# Side-chain preferences at a nanobody interface with a SoFic-like protein

A lone lysine stands out in the binding site studied here, a surface otherwise rich in glutamates and in aromatic and aliphatic side chains. The site belongs to an adenylyltransferase SoFic-like C-terminal domain-containing protein from Bacteroidota, and the binder is a 123-residue nanobody. All structures and effects come from computational assessment of the interface, not from experiment.

Target sequence: MLEMIPFTANKGLNLLNQVNGLMQTFTDEVKETLPKVYSKDLIEILFKLPYTKCQYLIDAGLGNPKTVGNYLNELEEAGFLTSEKVEKEKQYLNYKLMEILENS

Starting nanobody: QVQLVETGGGLVQPGGSLRLSCTASGFTFRYYFMNWVRQAPGKGLEWLSGISPNGGYTYYVDSVKGRFTISRDNAKNTLYLQMNSLQPDDTAVYFCARSDWLGGRTVDGLDYWGQGTQVTVSS

In silico complex, binder last:
Amino acid sequence: MLEMIPFTANKGLNLLNQVNGLMQTFTDEVKETLPKVYSKDLIEILFKLPYTKCQYLIDAGLGNPKTVGNYLNELEEAGFLTSEKVEKEKQYLNYKLMEILENS
Amino acid sequence: QVQLVETGGGLVQPGGSLRLSCTASGFTFRYYFMNWVRQAPGKGLEWLSGISPNGGYTYYVDSVKGRFTISRDNAKNTLYLQMNSLQPDDTAVYFCARSDWLGGRTVDGLDYWGQGTQVTVSS
Repeated sequence: MLEMIPFTANKGLNLLNQVNGLMQTFTDEVKETLPKVYSKDLIEILFKLPYTKCQYLIDAGLGNPKTVGNYLNELEEAGFLTSEKVEKEKQYLNYKLMEILENS
Repeated sequence: QVQLVETGGGLVQPGGSLRLSCTASGFTFRYYFMNWVRQAPGKGLEWLSGISPNGGYTYYVDSVKGRFTISRDNAKNTLYLQMNSLQPDDTAVYFCARSDWLGGRTVDGLDYWGQGTQVTVSS
């Protein structure tokens, strides 16, 4: 029992450290390469779930559909996200975040 | 562990064509921006081309634009470079390389490399 608690706690701390580290480097690189796209709220949305849709950004008040679509497309073009169509809807994957979650 | 293995190099006449392949293992290939780089004899590394994870964006250095085509097959974990209208100046070792998320539009953003395949363009 006690061995399982330290093991479980260590895995959770390691995952949190990896996600926090990724979020910091992701933030720094977006600020540097896409300063007009960057906002704190955008980064937080991209790290809340590994998939993002334009509607999430609209609901968060980051802009109209064209503006938020441009943000996500610029992020994809710069290599921060990759997109796919799911049920006729374009979704943008934070693939580095997904990789951390899949390998935990 | 990440592994990238290039194949398809060889000797070709000027004006000829070759198709290079790079087979990837040890990582989720479809998540990563992939790149081709070359090193001519006695020269530094030259980034040539890059392709986004889903293949939707492709990038080329001006010197190969229109002659080289990058592509990928994520079901086969394989990256390709179709090289047409080859000239002696294209003689080099060609490497495939994985980049972090900024894309590999420079060699500095490339974290894992294959061993390279020799392409020689000579009459």

Numbering runs sequentially along each chain and follows no antibody scheme. At the start, the binder's CDR1 meets target L93, Y95, M98, E99 and E102, while CDR2 lies along E76, E77, T82 and S83. CDR3 covers target L22, T25, F26, E29, F80 and the lysine, K96. Each mutant is made from, and compared with, the best design so far, called the working design.

## 1. Y57E

If we introduce Y57E, the prediction is looser binding. The CDR2 tyrosine rests against target E76 and E77, whereas the mutant cannot be placed reliably. Repulsion between the new carboxylate and these glutamates is a likely cause. The starting sequence remains the working design.

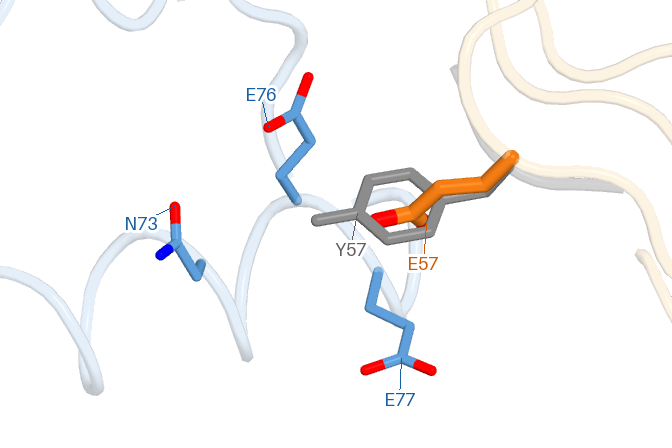
Y57E laid onto the earlier pose near target N73, E76 and E77, with the old side chain gray, the new one orange and target residues blue. These views use one predicted model apiece and draw its polar contacts as dashes; the text counts only contacts that most of the models share.

## 2. L102V and R105N

Given L102V and R105N in CDR3, the model expects diminished binding. Binder L102 lies against target E29 and F80, and R105 only grazes E77. The mutant has no dependable pose. Valine's shorter reach or the loss of positive charge near an acidic surface could be responsible, and neither mutation is kept.

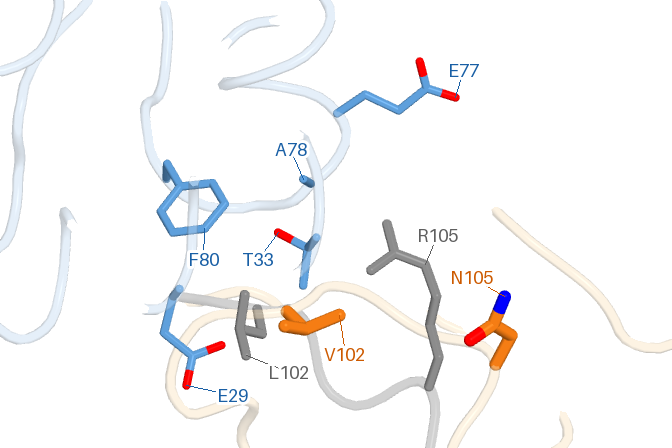
L102V and R105N with target E29, T33, E77, A78 and F80.

## 3. Y57R

Following Y57R, the modelled complex shows essentially unchanged binding. The pose shifts, and arginine forms a salt bridge with target E74 while lying against E77 and A78. Binder F33 and S52 gain contacts, but Y31 trades its hold on target M98, E99 and E102 for contact with T82. Gains and losses appear to cancel, and Y57 stays.

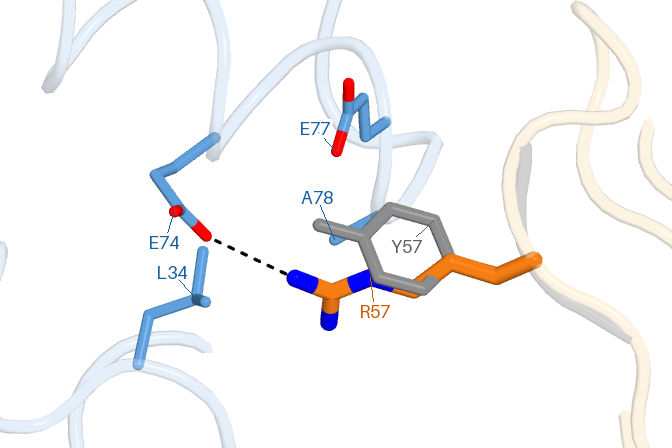
Y57R near target E74, E77 and A78, with the old binder laid onto the new pose.

## 4. G103P

It would seem that G103P leaves predicted affinity higher. The CDR3 glycine has no steady partner, and proline only brushes target A78 and G79. Nearby, binder D100 gains a backbone hydrogen bond to target K96 and L102 reaches G79, although contacts of Y31 with target E99 and W101 with L22 lapse. Proline restricts the backbone, so the benefit may come from shaping the loop. G103P enters the working design.

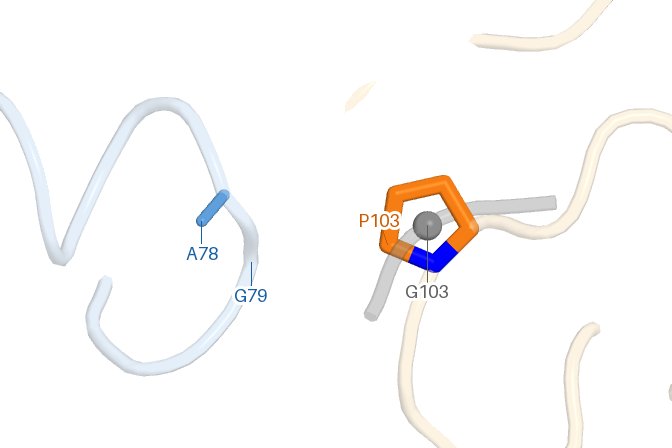
G103P beside target A78 and G79.

## 5. Y31F and Y57R

Together, Y31F and Y57R push predicted binding sharply downward. Binder Y31 sits against target L93, Y95, M98 and E102, hydrogen bonding to the last, while Y57 covers E76 and E77. No trustworthy pose emerges for the mutant. Removing the CDR1 hydroxyl while exchanging a CDR2 ring for a flexible chain may loosen too much of this particular interface at once. The pair is set aside.

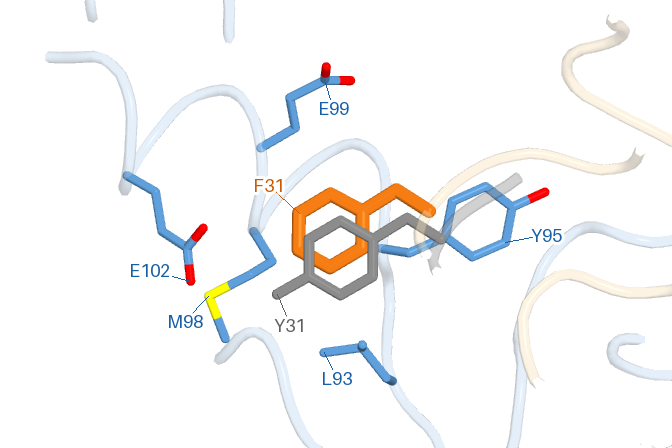
Y31F among target L93, Y95, M98, E99 and E102.

## 6. W101Y

Consider W101Y. Relative to the working design, computed affinity is greatly lowered. The CDR3 tryptophan spans target T25, F26, E29, F80, Y95 and K96, and with tyrosine the binder's placement becomes uncertain. The smaller ring probably cannot cover this broad, partly aromatic patch. W101 is retained.

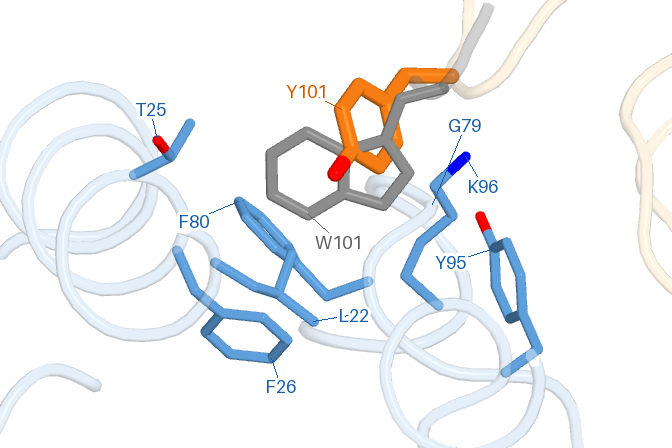
W101Y laid onto the earlier pose, near target L22, T25, F26, F80, Y95 and K96.

## 7. Y32M and D100T

If we introduce Y32M and D100T, we see much looser predicted binding. Binder Y32 leans on target E99 and hydrogen bonds to it, and D100 makes a backbone hydrogen bond to K96. Methionine lacks the hydroxyl, and threonine lacks a charge to complement the lysine. Either could matter, but the mutant gives no reliable structure to inspect. Both mutations are dropped.

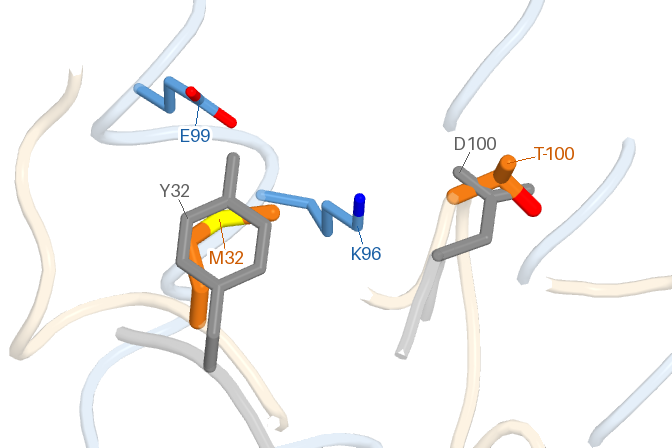
Y32M and D100T with target K96 and E99.

## 8. S52L and L102P

Given S52L and L102P, the model expects greatly improved binding. In CDR2, a serine without a steady partner becomes a leucine resting on target G79 and T82. In CDR3, proline keeps the old leucine's contact with target E29 but gives up G79 and F80. Among other adjustments, binder R30 moves its salt bridge from target E84 to E102.

Added nonpolar packing and a stiffer CDR3, now with consecutive prolines, are both plausible causes, and their contributions cannot be separated. Both mutations are carried forward.

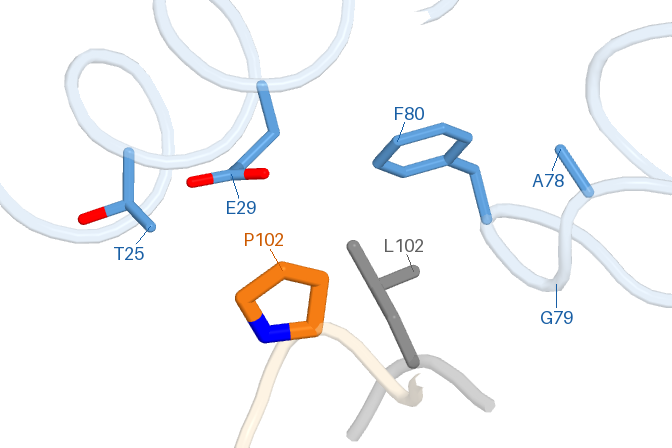
L102P with target T25, E29, A78, G79 and F80.

## 9. Y59T and W101Y

Following Y59T and W101Y, the modelled complex shows severely impaired binding. Binder Y59 hydrogen bonds to the backbone of target E77, which threonine is probably too short to reach, and W101 covers the patch around F26 and F80. The mutant finds no convincing pose. Because W101Y alone was already very damaging, this says little about position 59. Neither mutation is adopted.

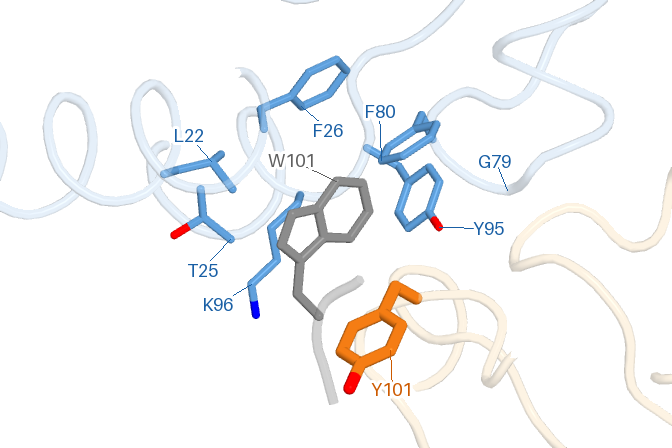
W101Y superimposed on the earlier pose, with target L22, F26, F80, Y95 and K96.

## 10. Y31F and Y57R

It would seem that Y31F and Y57R now leave predicted affinity higher. Binder F31 loses the hydrogen bond to target E102 but preserves the ring's contacts with Y95, M98, E99 and E102. Binder R57 lies along target E76 and E77 as tyrosine did, and adds salt bridges to both, a good chemical match for this acidic pair.

The same mutations fared badly in mutant 5, and the backgrounds differ only by S52L and L102P. Those changes may steady the binder enough to spare the hydroxyl and position the arginine. F31 and R57 join the working design.

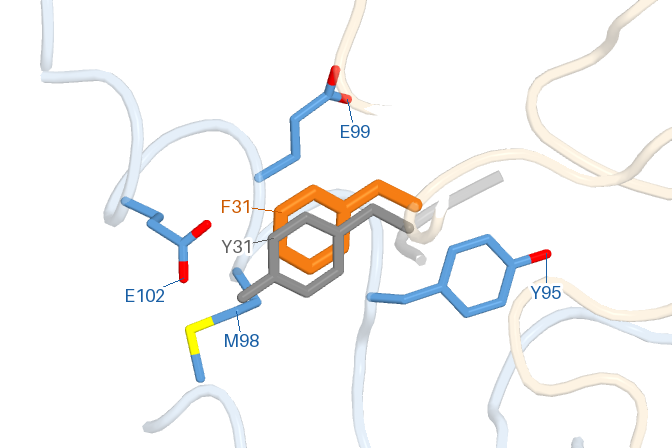
Y31F against target Y95, M98, E99 and E102.

## 11. W101Y and P102F

In combination, W101Y and P102F push computed binding far downward. Binder Y101 still meets target F26, F80, Y95 and K96, but loses L22, T25 and E29. Binder F102 keeps only A78, where the working design's proline meets A78 and G79. A new hydrogen bond from binder Y32 to target K96 does not compensate. The reduced coverage fits a need for the larger indole, although losing the proline may also contribute. The working design is unchanged.

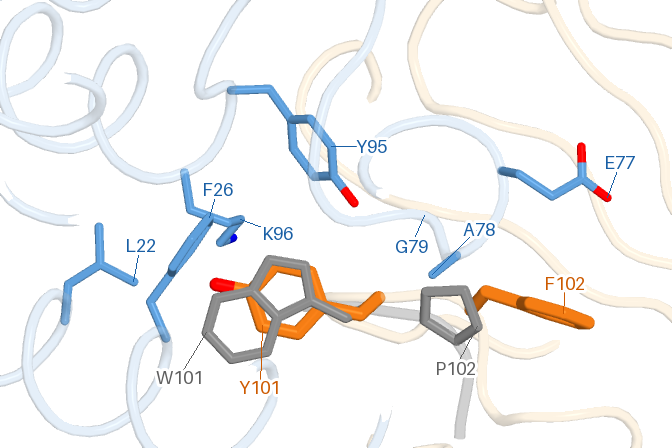
W101Y and P102F with target L22, F26, A78, G79, Y95 and K96.

## 12. L52V and D100E

Consider L52V with D100E. Expected affinity falls well below that of the working design. Valine loses leucine's contacts with target G79 and T82 and only skims E77 and A78. Glutamate makes a backbone hydrogen bond to target K96, but lacks the salt bridge that aspartate forms there. The pose shifts, drawing binder R30 and F31 off target E102. Both mutations preserve chemical character, which suggests that side-chain length matters at one or both positions. Neither is kept.

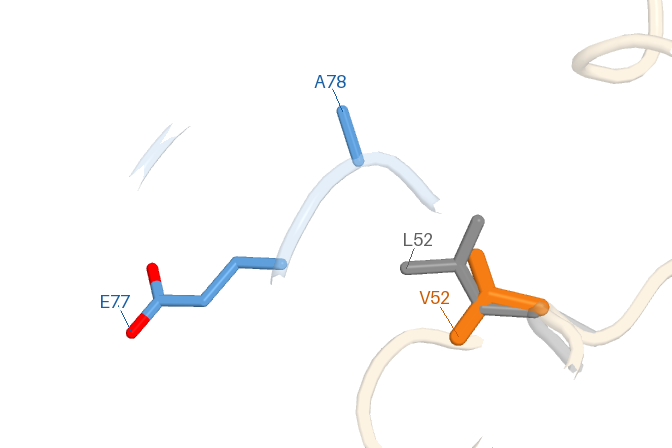
L52V near target E77 and A78, with the old binder laid onto the new pose.

## 13. F31K and Y32N

If we introduce F31K and Y32N, far looser binding is predicted. Binder F31 lies across target Y95, M98, E99 and E102, and Y32 hydrogen bonds to E99. The mutant cannot be positioned with confidence, probably because CDR1 loses the aromatic surface it presents to this helix. Both rings are retained.

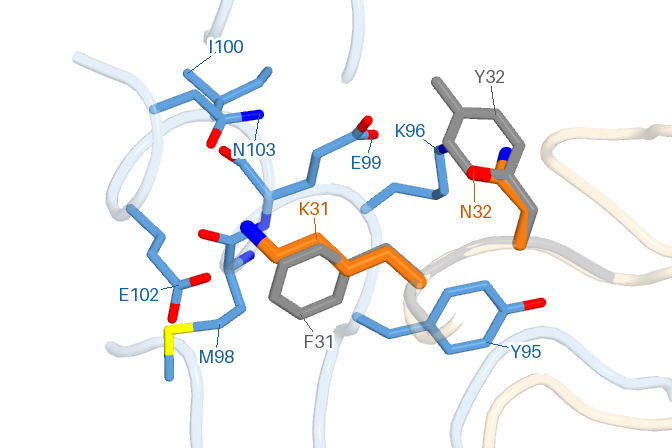
F31K and Y32N laid onto the earlier pose, near target Y95, K96, M98, E99 and E102.

## 14. T28S and F31Y

Given T28S and F31Y, the model expects binding that is about the same. Binder residue 28 stays peripheral, grazing target N103 as threonine and both E99 and N103 as serine. Y31 keeps the ring contacts, restores the hydrogen bond to target E102 and adds a backbone hydrogen bond to K96. These bonds bring no evident gain, perhaps because they replace bonds to water. The working design keeps T28 and F31.

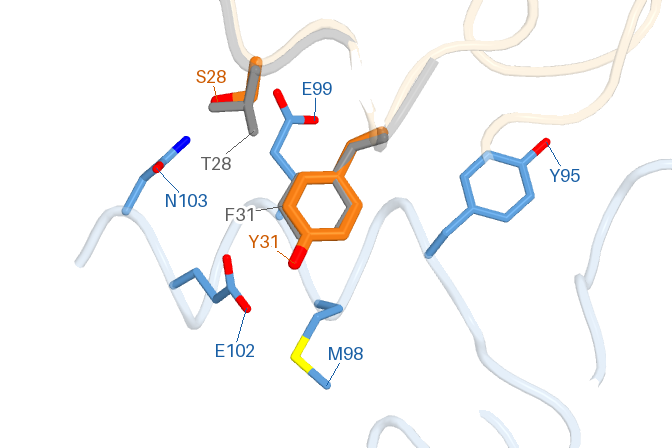
F31Y and T28S with target Y95, M98, E99, E102 and N103.

## 15. F31K

Following F31K alone, the modelled complex shows strongly impaired binding. The ring that covered target Y95, M98, E99 and E102 is gone, and no reliable pose remains. Although lysine might seem suited to the nearby glutamates, this position appears to depend on aromatic packing. A loss like that in mutant 13 thus needs no change at binder Y32. F31 stays.

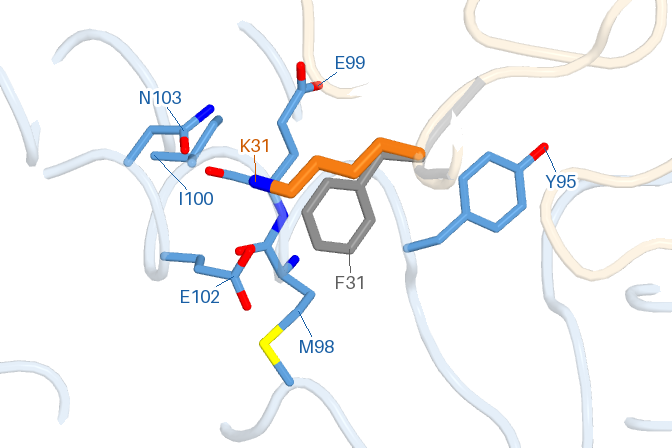
F31K laid onto the earlier pose, beside target Y95, M98, E99 and E102.

## 16. Y32R and R57K

It would seem that Y32R and R57K leave predicted affinity much lower. Binder R32 replaces tyrosine's hydrogen bond and packing on target E99 with a salt bridge, but brings its positive charge close to K96. Binder K57 pairs with target E77 alone, where arginine also engaged E76, and R30 loses its salt bridge to target E102. Repulsion at one position and reduced reach at the other may both contribute. Neither mutation is carried forward.

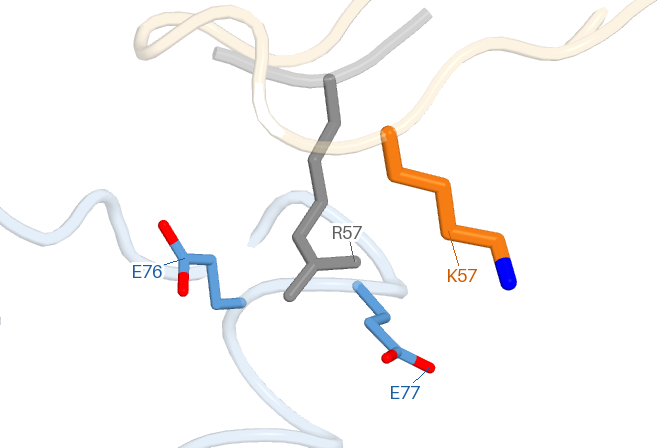
R57K with target E76 and E77.

## The final design and the preferences of the target

The best design overall is mutant 10, which carries Y31F, S52L, Y57R, L102P and G103P. It is predicted to bind far better than the start, and its interface is modelled with confidence.

Final sequence: QVQLVETGGGLVQPGGSLRLSCTASGFTFRFYFMNWVRQAPGKGLEWLSGILPNGGRTYYVDSVKGRFTISRDNAKNTLYLQMNSLQPDDTAVYFCARSDWPPGRTVDGLDYWGQGTQVTVSS

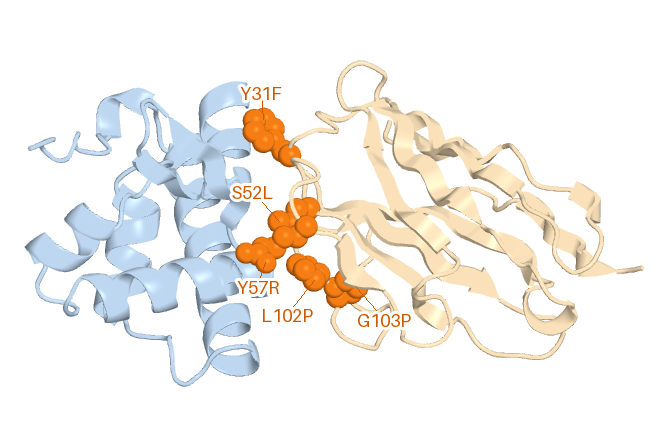
The whole final complex, with the target pale blue, the binder pale orange and side chains that differ from the start as orange spheres.

The predictions most clearly favor aromatic anchors: tryptophan at binder position 101, across the patch around target F26, F80 and Y95, and phenylalanine or tyrosine at position 31, against Y95 and M98. They also favor proline at binder position 103 and, tested as a pair, proline at 102 with leucine at 52, the leucine reaching target G79 and T82.

Around these anchors, the favored design matches binder R57 to target E76 and E77, D100 to K96, Y32 to E99, R30 to E102 and Y59 to the backbone of E77. Support for these is less direct, coming from combined mutations or contacts alone, and R57 accompanies a gain only alongside F31 once L52 and P102 are present.

The predictions argue against glutamate at binder position 57, lysine at 31 and tyrosine at 101. Less certainly, they disfavor shortening L52, replacing D100, or placing a positive charge at position 32 beside target K96. On this acidic surface, complementary charge appears useful only where aromatic packing and loop shape are preserved.